# Refining a nanobody against a double-stranded RNA-binding domain, edit by edit

The target is the double-stranded RNA-binding domain (DRBM) of Ribonuclease 3 from Dehalococcoides mccartyi, an enzyme that cuts double-stranded RNA. The binder is a nanobody, which reaches its target mainly through three loops: CDR1, CDR2 and CDR3. Residues are numbered sequentially along each chain as shown.

Target sequence: DYKSRLQELIQAQLQLTPRYRITNFSGPEHNRLFIAEVYAEDRVFAEGSGRSKKEAETNAAKVALQQFEN

Starting nanobody: QVQLQESGGGLVQAGGSLRLSCAASGITISLAIAAWYRQTPGKQRERIAIITTDGMTEYVDSVKGRFTISRDDAKNTMYLQMNSLIPEDTAVYYCNLRGTLRGKLENFWGRGTQVTVSS

The target site combines one face of a helix (E55, N59, V63, Q66, Q67) with neighboring strands and loops running from S26 to L33, I35 and E37, and from D42 to R51. It offers greasy patches around L33, V44 and F45, polar groups such as S49 and N59, and charges of both signs.

Structures and outcomes alike were computed, not measured; the effects described are plausible model predictions that no experiment has confirmed. Each candidate was compared with the reference, the best design so far. The model could not place the starting nanobody reliably, so its contacts are unknown.

## L105M

This edit exchanged one hydrophobic CDR3 side chain for another, more flexible one. What L105 touched was unresolved.

The candidate underperformed in silico, and the starting design remained the reference. M105 had no reliable placement either. Since both residues are hydrophobic, the difference may lie in shape.

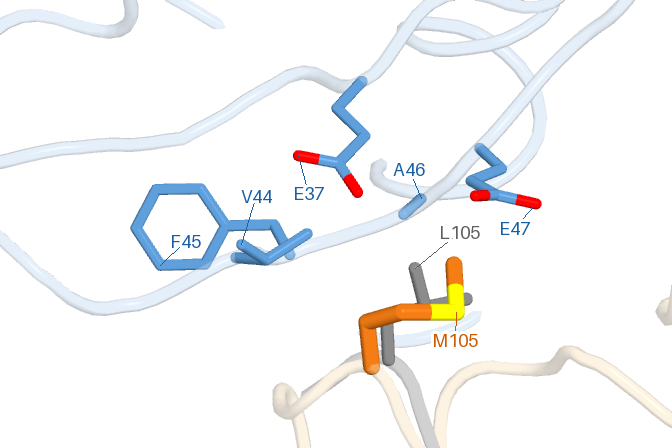
Close-up of L105M near target residues E37, V44, F45, A46 and E47, with the old side chain gray, the new one orange and the target blue. Each close-up shows one of several predicted models, with close polar atoms joined by dashes; a bond that most other predictions lack is treated as absent in the text.

## L105Y

The same CDR3 leucine, its contacts still unresolved, was replaced by tyrosine, which is larger, aromatic and carries a hydroxyl.

This too was predicted to weaken binding, so the reference stood. The new contacts were equally uncertain, but the bulk of tyrosine may suit this position poorly.

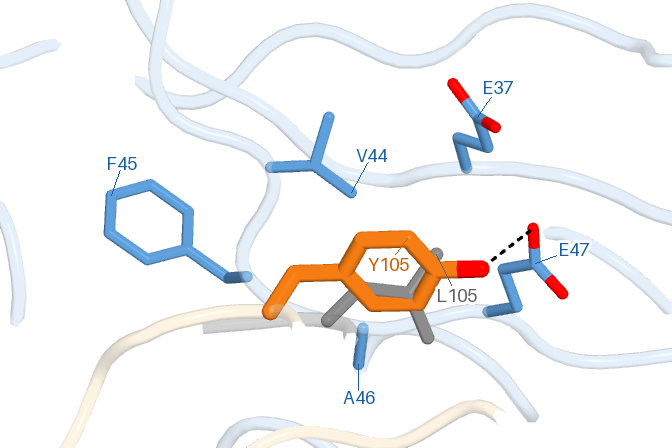
Close-up of L105Y near target residues E37, V44, F45, A46 and E47.

## T52N + G103D

Two edits came together: T52N in CDR2, a polar swap, and G103D in CDR3, which put a negative charge where there had been no side chain. Neither old residue had dependable contacts.

A predicted loss followed, and the reference was kept. With no trustworthy pose and two simultaneous edits, the loss cannot be assigned to either one.

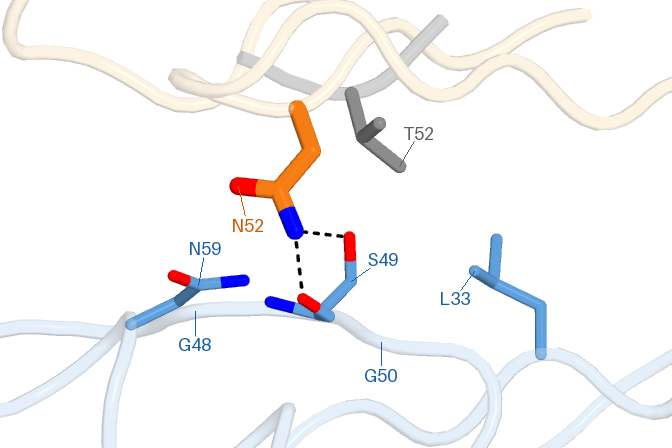
Close-up of T52N near target residues L33, G48, S49, G50 and N59.

## L31H + T100V

L31H replaced a greasy CDR1 side chain with a polar ring, while T100V made a CDR3 position more hydrophobic. The contacts of L31 and T100 were unresolved.

Predicted affinity was essentially unchanged, and neither edit was carried forward. Both may be neutral here, or they may offset each other; the uncertain pose does not say which.

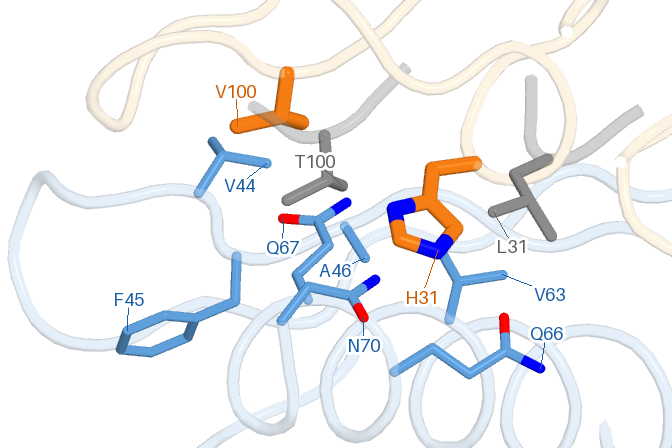
Close-up of L31H and T100V near target residues V44, F45, A46, V63, Q66, Q67 and N70.

## E58K

Here a negative CDR2 side chain became a positive one. No contacts could be assigned to E58.

The edit was expected to reduce affinity, and the reference did not change. K58 was not reliably placed, but the reversal of charge is a reasonable suspect.

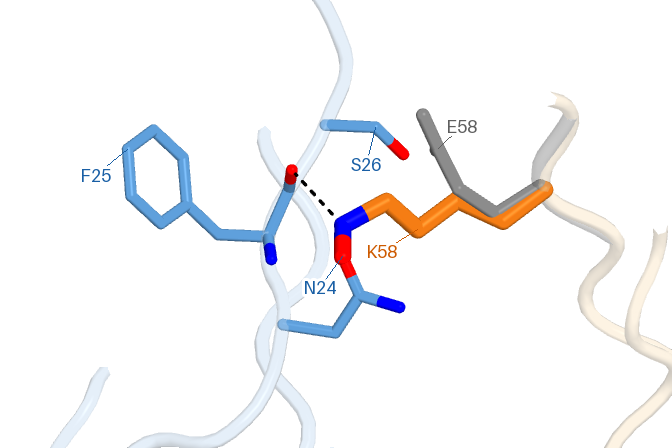
Close-up of E58K near target residues N24, F25 and S26, with the old binder laid onto the new pose.

## K104I

In CDR3, a long, positively charged lysine gave way to a hydrophobic isoleucine. The role of K104 was unresolved.

The candidate was predicted to bind less well than the reference, which stayed in place. The edit removed a charge, but without a dependable pose its effect on the interface cannot be explained.

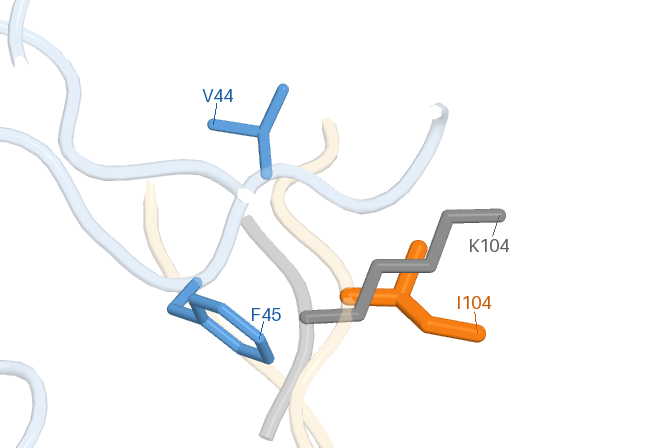
Close-up of K104I near target residues V44 and F45.

## T53Q

This CDR2 edit replaced a short polar side chain with a longer one ending in an amide. T53 had no contacts that could be trusted.

T53Q outperformed the reference in silico by a wide margin and became the new reference. The Q53 side chain was now modelled hydrogen bonding to the backbone of target E47. Its extra length and amide probably make that bond possible.

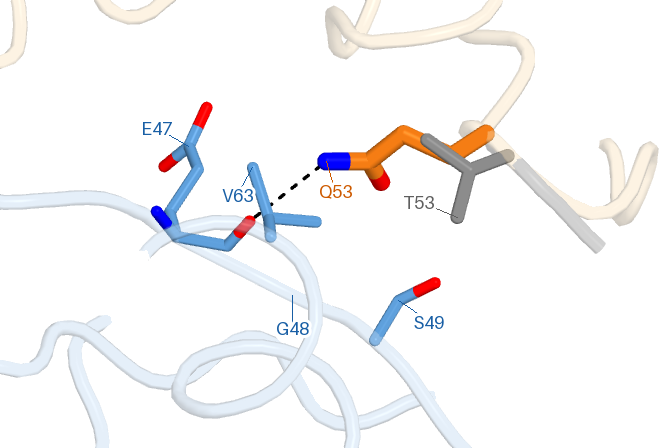
Close-up of T53Q near target residues E47, G48, S49 and V63.

## L31Y

With contacts now visible, L31 in CDR1 lay against target Q66 on the helix. Tyrosine offered a larger, aromatic surface with a hydroxyl.

The prediction barely moved, and L31 was retained. Y31 rested on the same Q66, which suggests that either side chain can cover this spot.

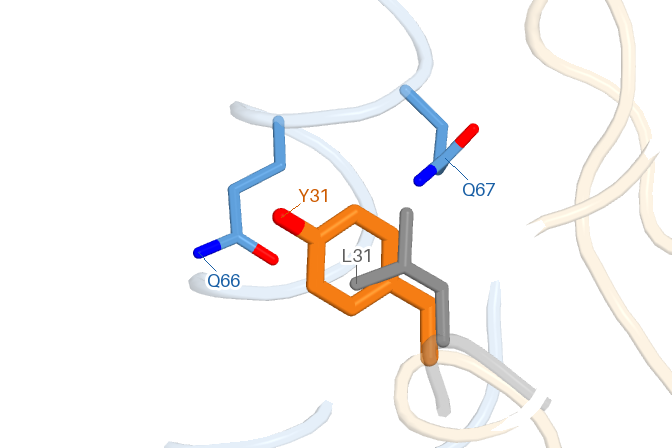
Close-up of L31Y near target residues Q66 and Q67.

## D54E

D54 in CDR2 sat close to target E55, which is also negative. The edit kept the charge and lengthened the side chain.

A clear predicted gain made this the new reference. E54 now lay against target N59, perhaps because its extra length lets it reach a polar neighbor. Elsewhere, L31 and Q53 both gained contact with target V63, and M56 with S49. These came at a cost: R98 lost its salt bridge with target E37, T100 its contact with Q67, and G103 a backbone hydrogen bond to R43.

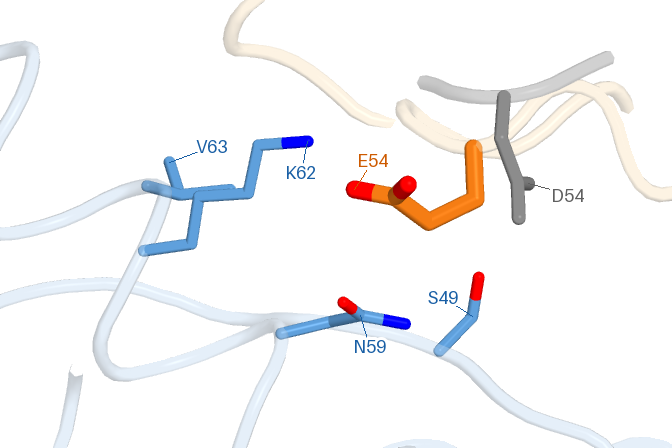
Close-up of D54E near target residues S49, N59, K62 and V63.

## M56F + T100V

M56 in CDR2 covered target L33, S49, G50 and R51. In CDR3, T100 touched target F45 and hydrogen bonded to its backbone. M56F brought in an aromatic ring; T100V gave up a hydroxyl for a hydrophobic branch.

Together they were predicted to strengthen binding, a plain improvement, and both were carried into the new reference. F56 covered the same four residues, while V100 spread across V44, F45 and A46. E54 also gained hydrogen bonds to the side chain and backbone of target S49, though E58 lost contacts with S26 and G27. The added hydrophobic surface may help, but the edits' shares cannot be separated.

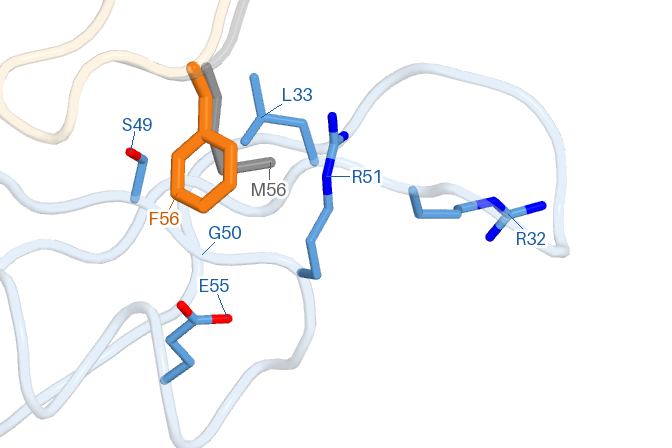
Close-up of M56F near target residues R32, L33, S49, G50, R51 and E55.

## L31T

In the new reference, L31 rested on target V63, Q66 and Q67. Threonine is smaller and more polar.

This edit was predicted to weaken binding, so L31 stayed. T31 still met V63 and Q67 but no longer Q66, and neighboring I33 lost its contact with target E47. The smaller side chain probably covers the helix less well.

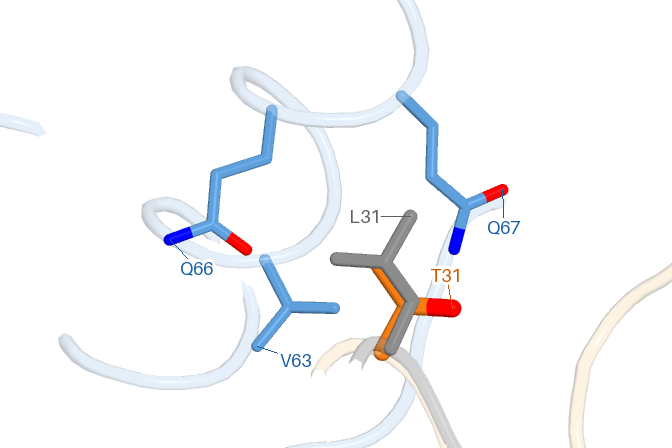
Close-up of L31T near target residues V63, Q66 and Q67.

## E58H

E58 in CDR2 hydrogen bonded to target S26 and lay against L33. Histidine replaced its acid group with a ring.

A large predicted loss resulted, and the reference was unchanged. H58 only grazed target G27. Losing the acid's hydrogen bond and the contact with L33 is the likely reason.

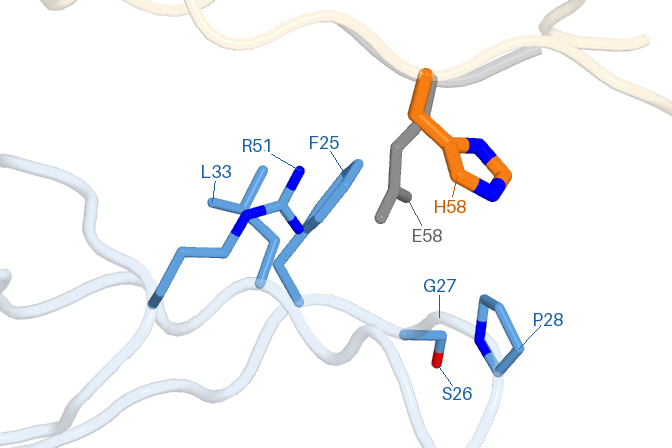
Close-up of E58H near target residues F25, S26, G27, P28, L33 and R51.

## E54D

E54 touched target G48, S49 and N59, with hydrogen bonds to both the side chain and backbone of S49. Aspartate keeps the charge on a shorter side chain.

The candidate fell far behind in silico, leaving E54 in place. D54 kept only a hydrogen bond to N59, F56 lost its contacts with S49 and G50, and E58 lost its bond to S26. The shorter acid probably cannot reach S49 as well.

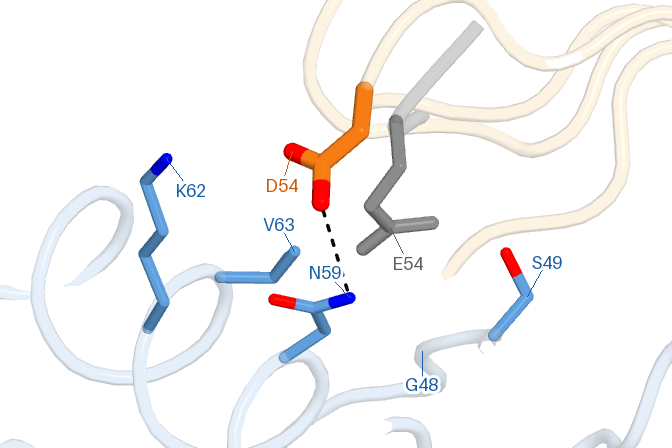
Close-up of E54D near target residues G48, S49, N59, K62 and V63.

## L31Y + E54D

This candidate paired the shorter acid at position 54 with tyrosine at position 31. L31 covered target V63, Q66 and Q67; E54 held S49 and touched G48 and N59.

Predicted affinity again dropped sharply, and neither edit was kept. Y31 preserved the old contacts and added a hydrogen bond to target N70, but D54 again bonded only to N59. E54D had given a similarly large loss alone, so the extra bond apparently did not make up for it.

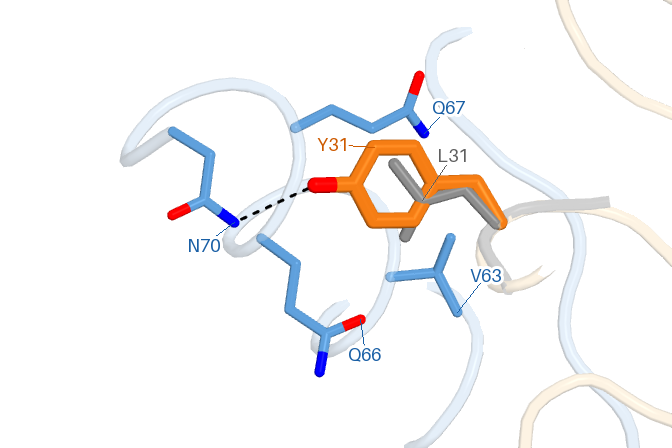
Close-up of L31Y near target residues V63, Q66, Q67 and N70.

## T52L

T52 in CDR2 touched target S49 and hydrogen bonded to it. Leucine is larger and cannot form that side-chain bond.

Binding was predicted to be much weaker, and the reference held. L52 reached both L33 and S49, but E54 lost its contacts with G48 and S49 and its bond to the S49 backbone, and again sat near the like-charged E55. Greasy contact probably does not replace the lost polar bonding.

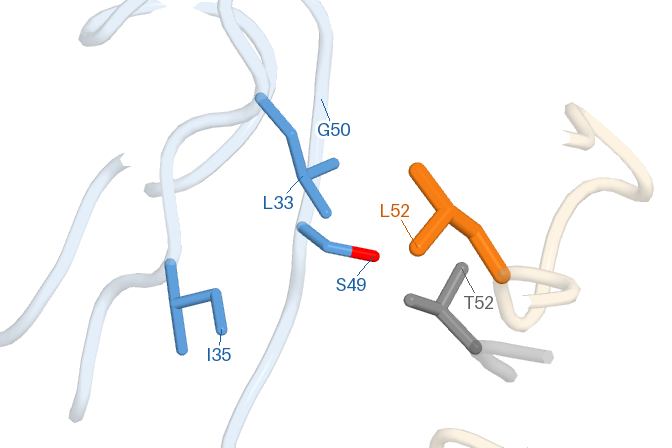
Close-up of T52L near target residues L33, I35, S49 and G50.

## V100I

V100 in CDR3 lay across target V44, F45 and A46. Isoleucine is hydrophobic too, but slightly larger.

Even so, the model forecast a severe loss, and V100 remained. I100 lost V44, L31 lost V63, and E58 lost its bond to S26. New salt bridges linked E58 to target R51 and R98 to E37. The added bulk may fit poorly, though the contacts do not fully explain so large a drop.

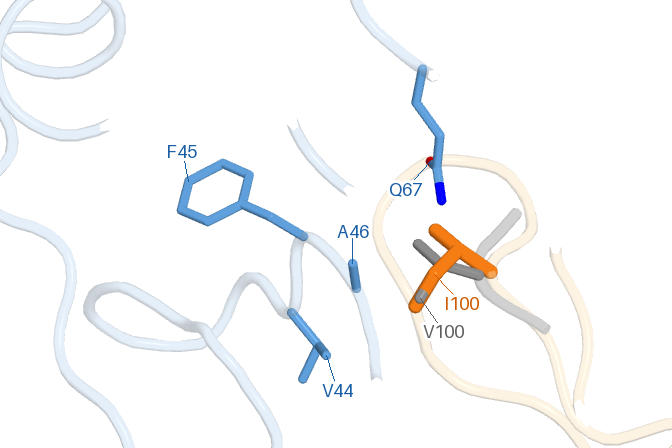
Close-up of V100I near target residues V44, F45, A46 and Q67.

## F56S + E58N

Both edits fell in CDR2. F56 covered target L33, S49, G50 and R51, while E58 bonded to S26 and touched L33. Serine removed the aromatic ring, and asparagine the negative charge.

The pair was expected to reduce affinity greatly, and the reference stood. S56 found no lasting contact, N58 only brushed target N31, and E54 lost its bonds to S49. Losing both the ring and the acid plausibly hurts, but their shares are unknown.

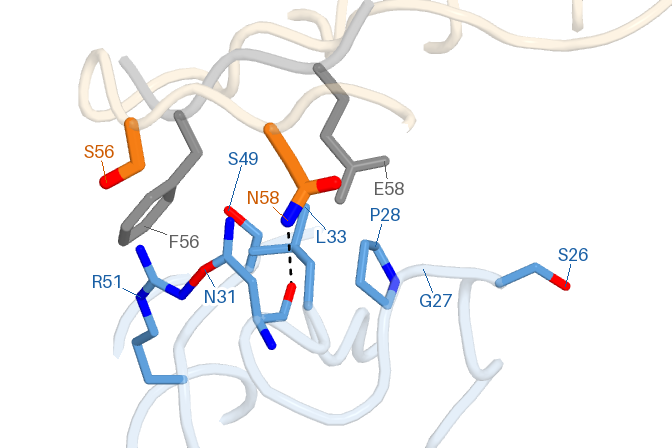
Close-up of F56S and E58N near target residues S26, G27, P28, N31, L33, S49 and R51.

## The final design

The overall best was the candidate that introduced M56F + T100V. It carries T53Q, D54E, M56F and T100V, and is predicted to bind far better than the starting nanobody.

Final nanobody: QVQLQESGGGLVQAGGSLRLSCAASGITISLAIAAWYRQTPGKQRERIAIITQEGFTEYVDSVKGRFTISRDDAKNTMYLQMNSLIPEDTAVYYCNLRGVLRGKLENFWGRGTQVTVSS

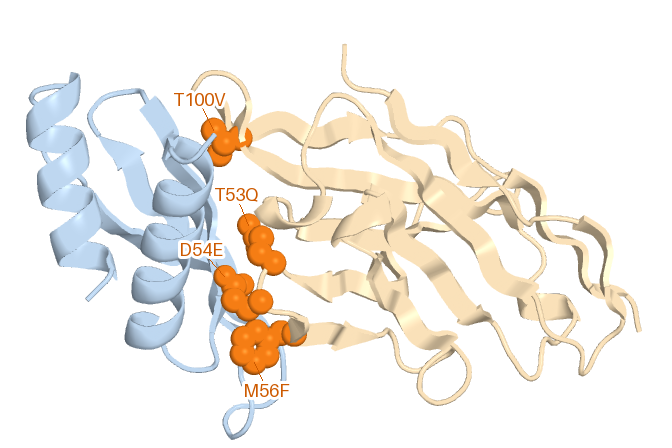
The whole final complex, with the target pale blue, the binder pale orange and the side chains that differ from the start shown as orange spheres.

## What this target wants from a binder

The predictions favor a CDR2 that is mostly polar, with one aromatic anchor. Position 53 wants a side chain long enough to hydrogen bond to the backbone of target E47, as glutamine does. Position 54 wants glutamate: aspartate keeps the charge but loses the grip on S49. Position 52 favors threonine, which also bonds to S49, over greasy leucine. At position 58, glutamate bonds to S26; lysine and histidine were both predicted to be worse. Phenylalanine at 56 covers L33, S49, G50 and R51, but it was only ever tested alongside other edits, so its own value is less certain.

In CDR1, position 31 should cover the helix around V63, Q66 and Q67. Leucine and tyrosine performed alike in a direct comparison, while smaller threonine fell short.

In CDR3, valine at 100 suits the V44, F45 and A46 patch, and isoleucine shows how little extra bulk may be tolerated. Leucine at 105, which touches E47, was favored over methionine and tyrosine. Lysine at 104 is also best kept, though the final contacts do not show why. G103 forms a backbone hydrogen bond with V44, and R98 a salt bridge with E47; neither residue was tested on its own.

What to avoid, then, is shortening the acid at 54, replacing the acid at 58, or trading the polar contacts around S49 for greasy ones.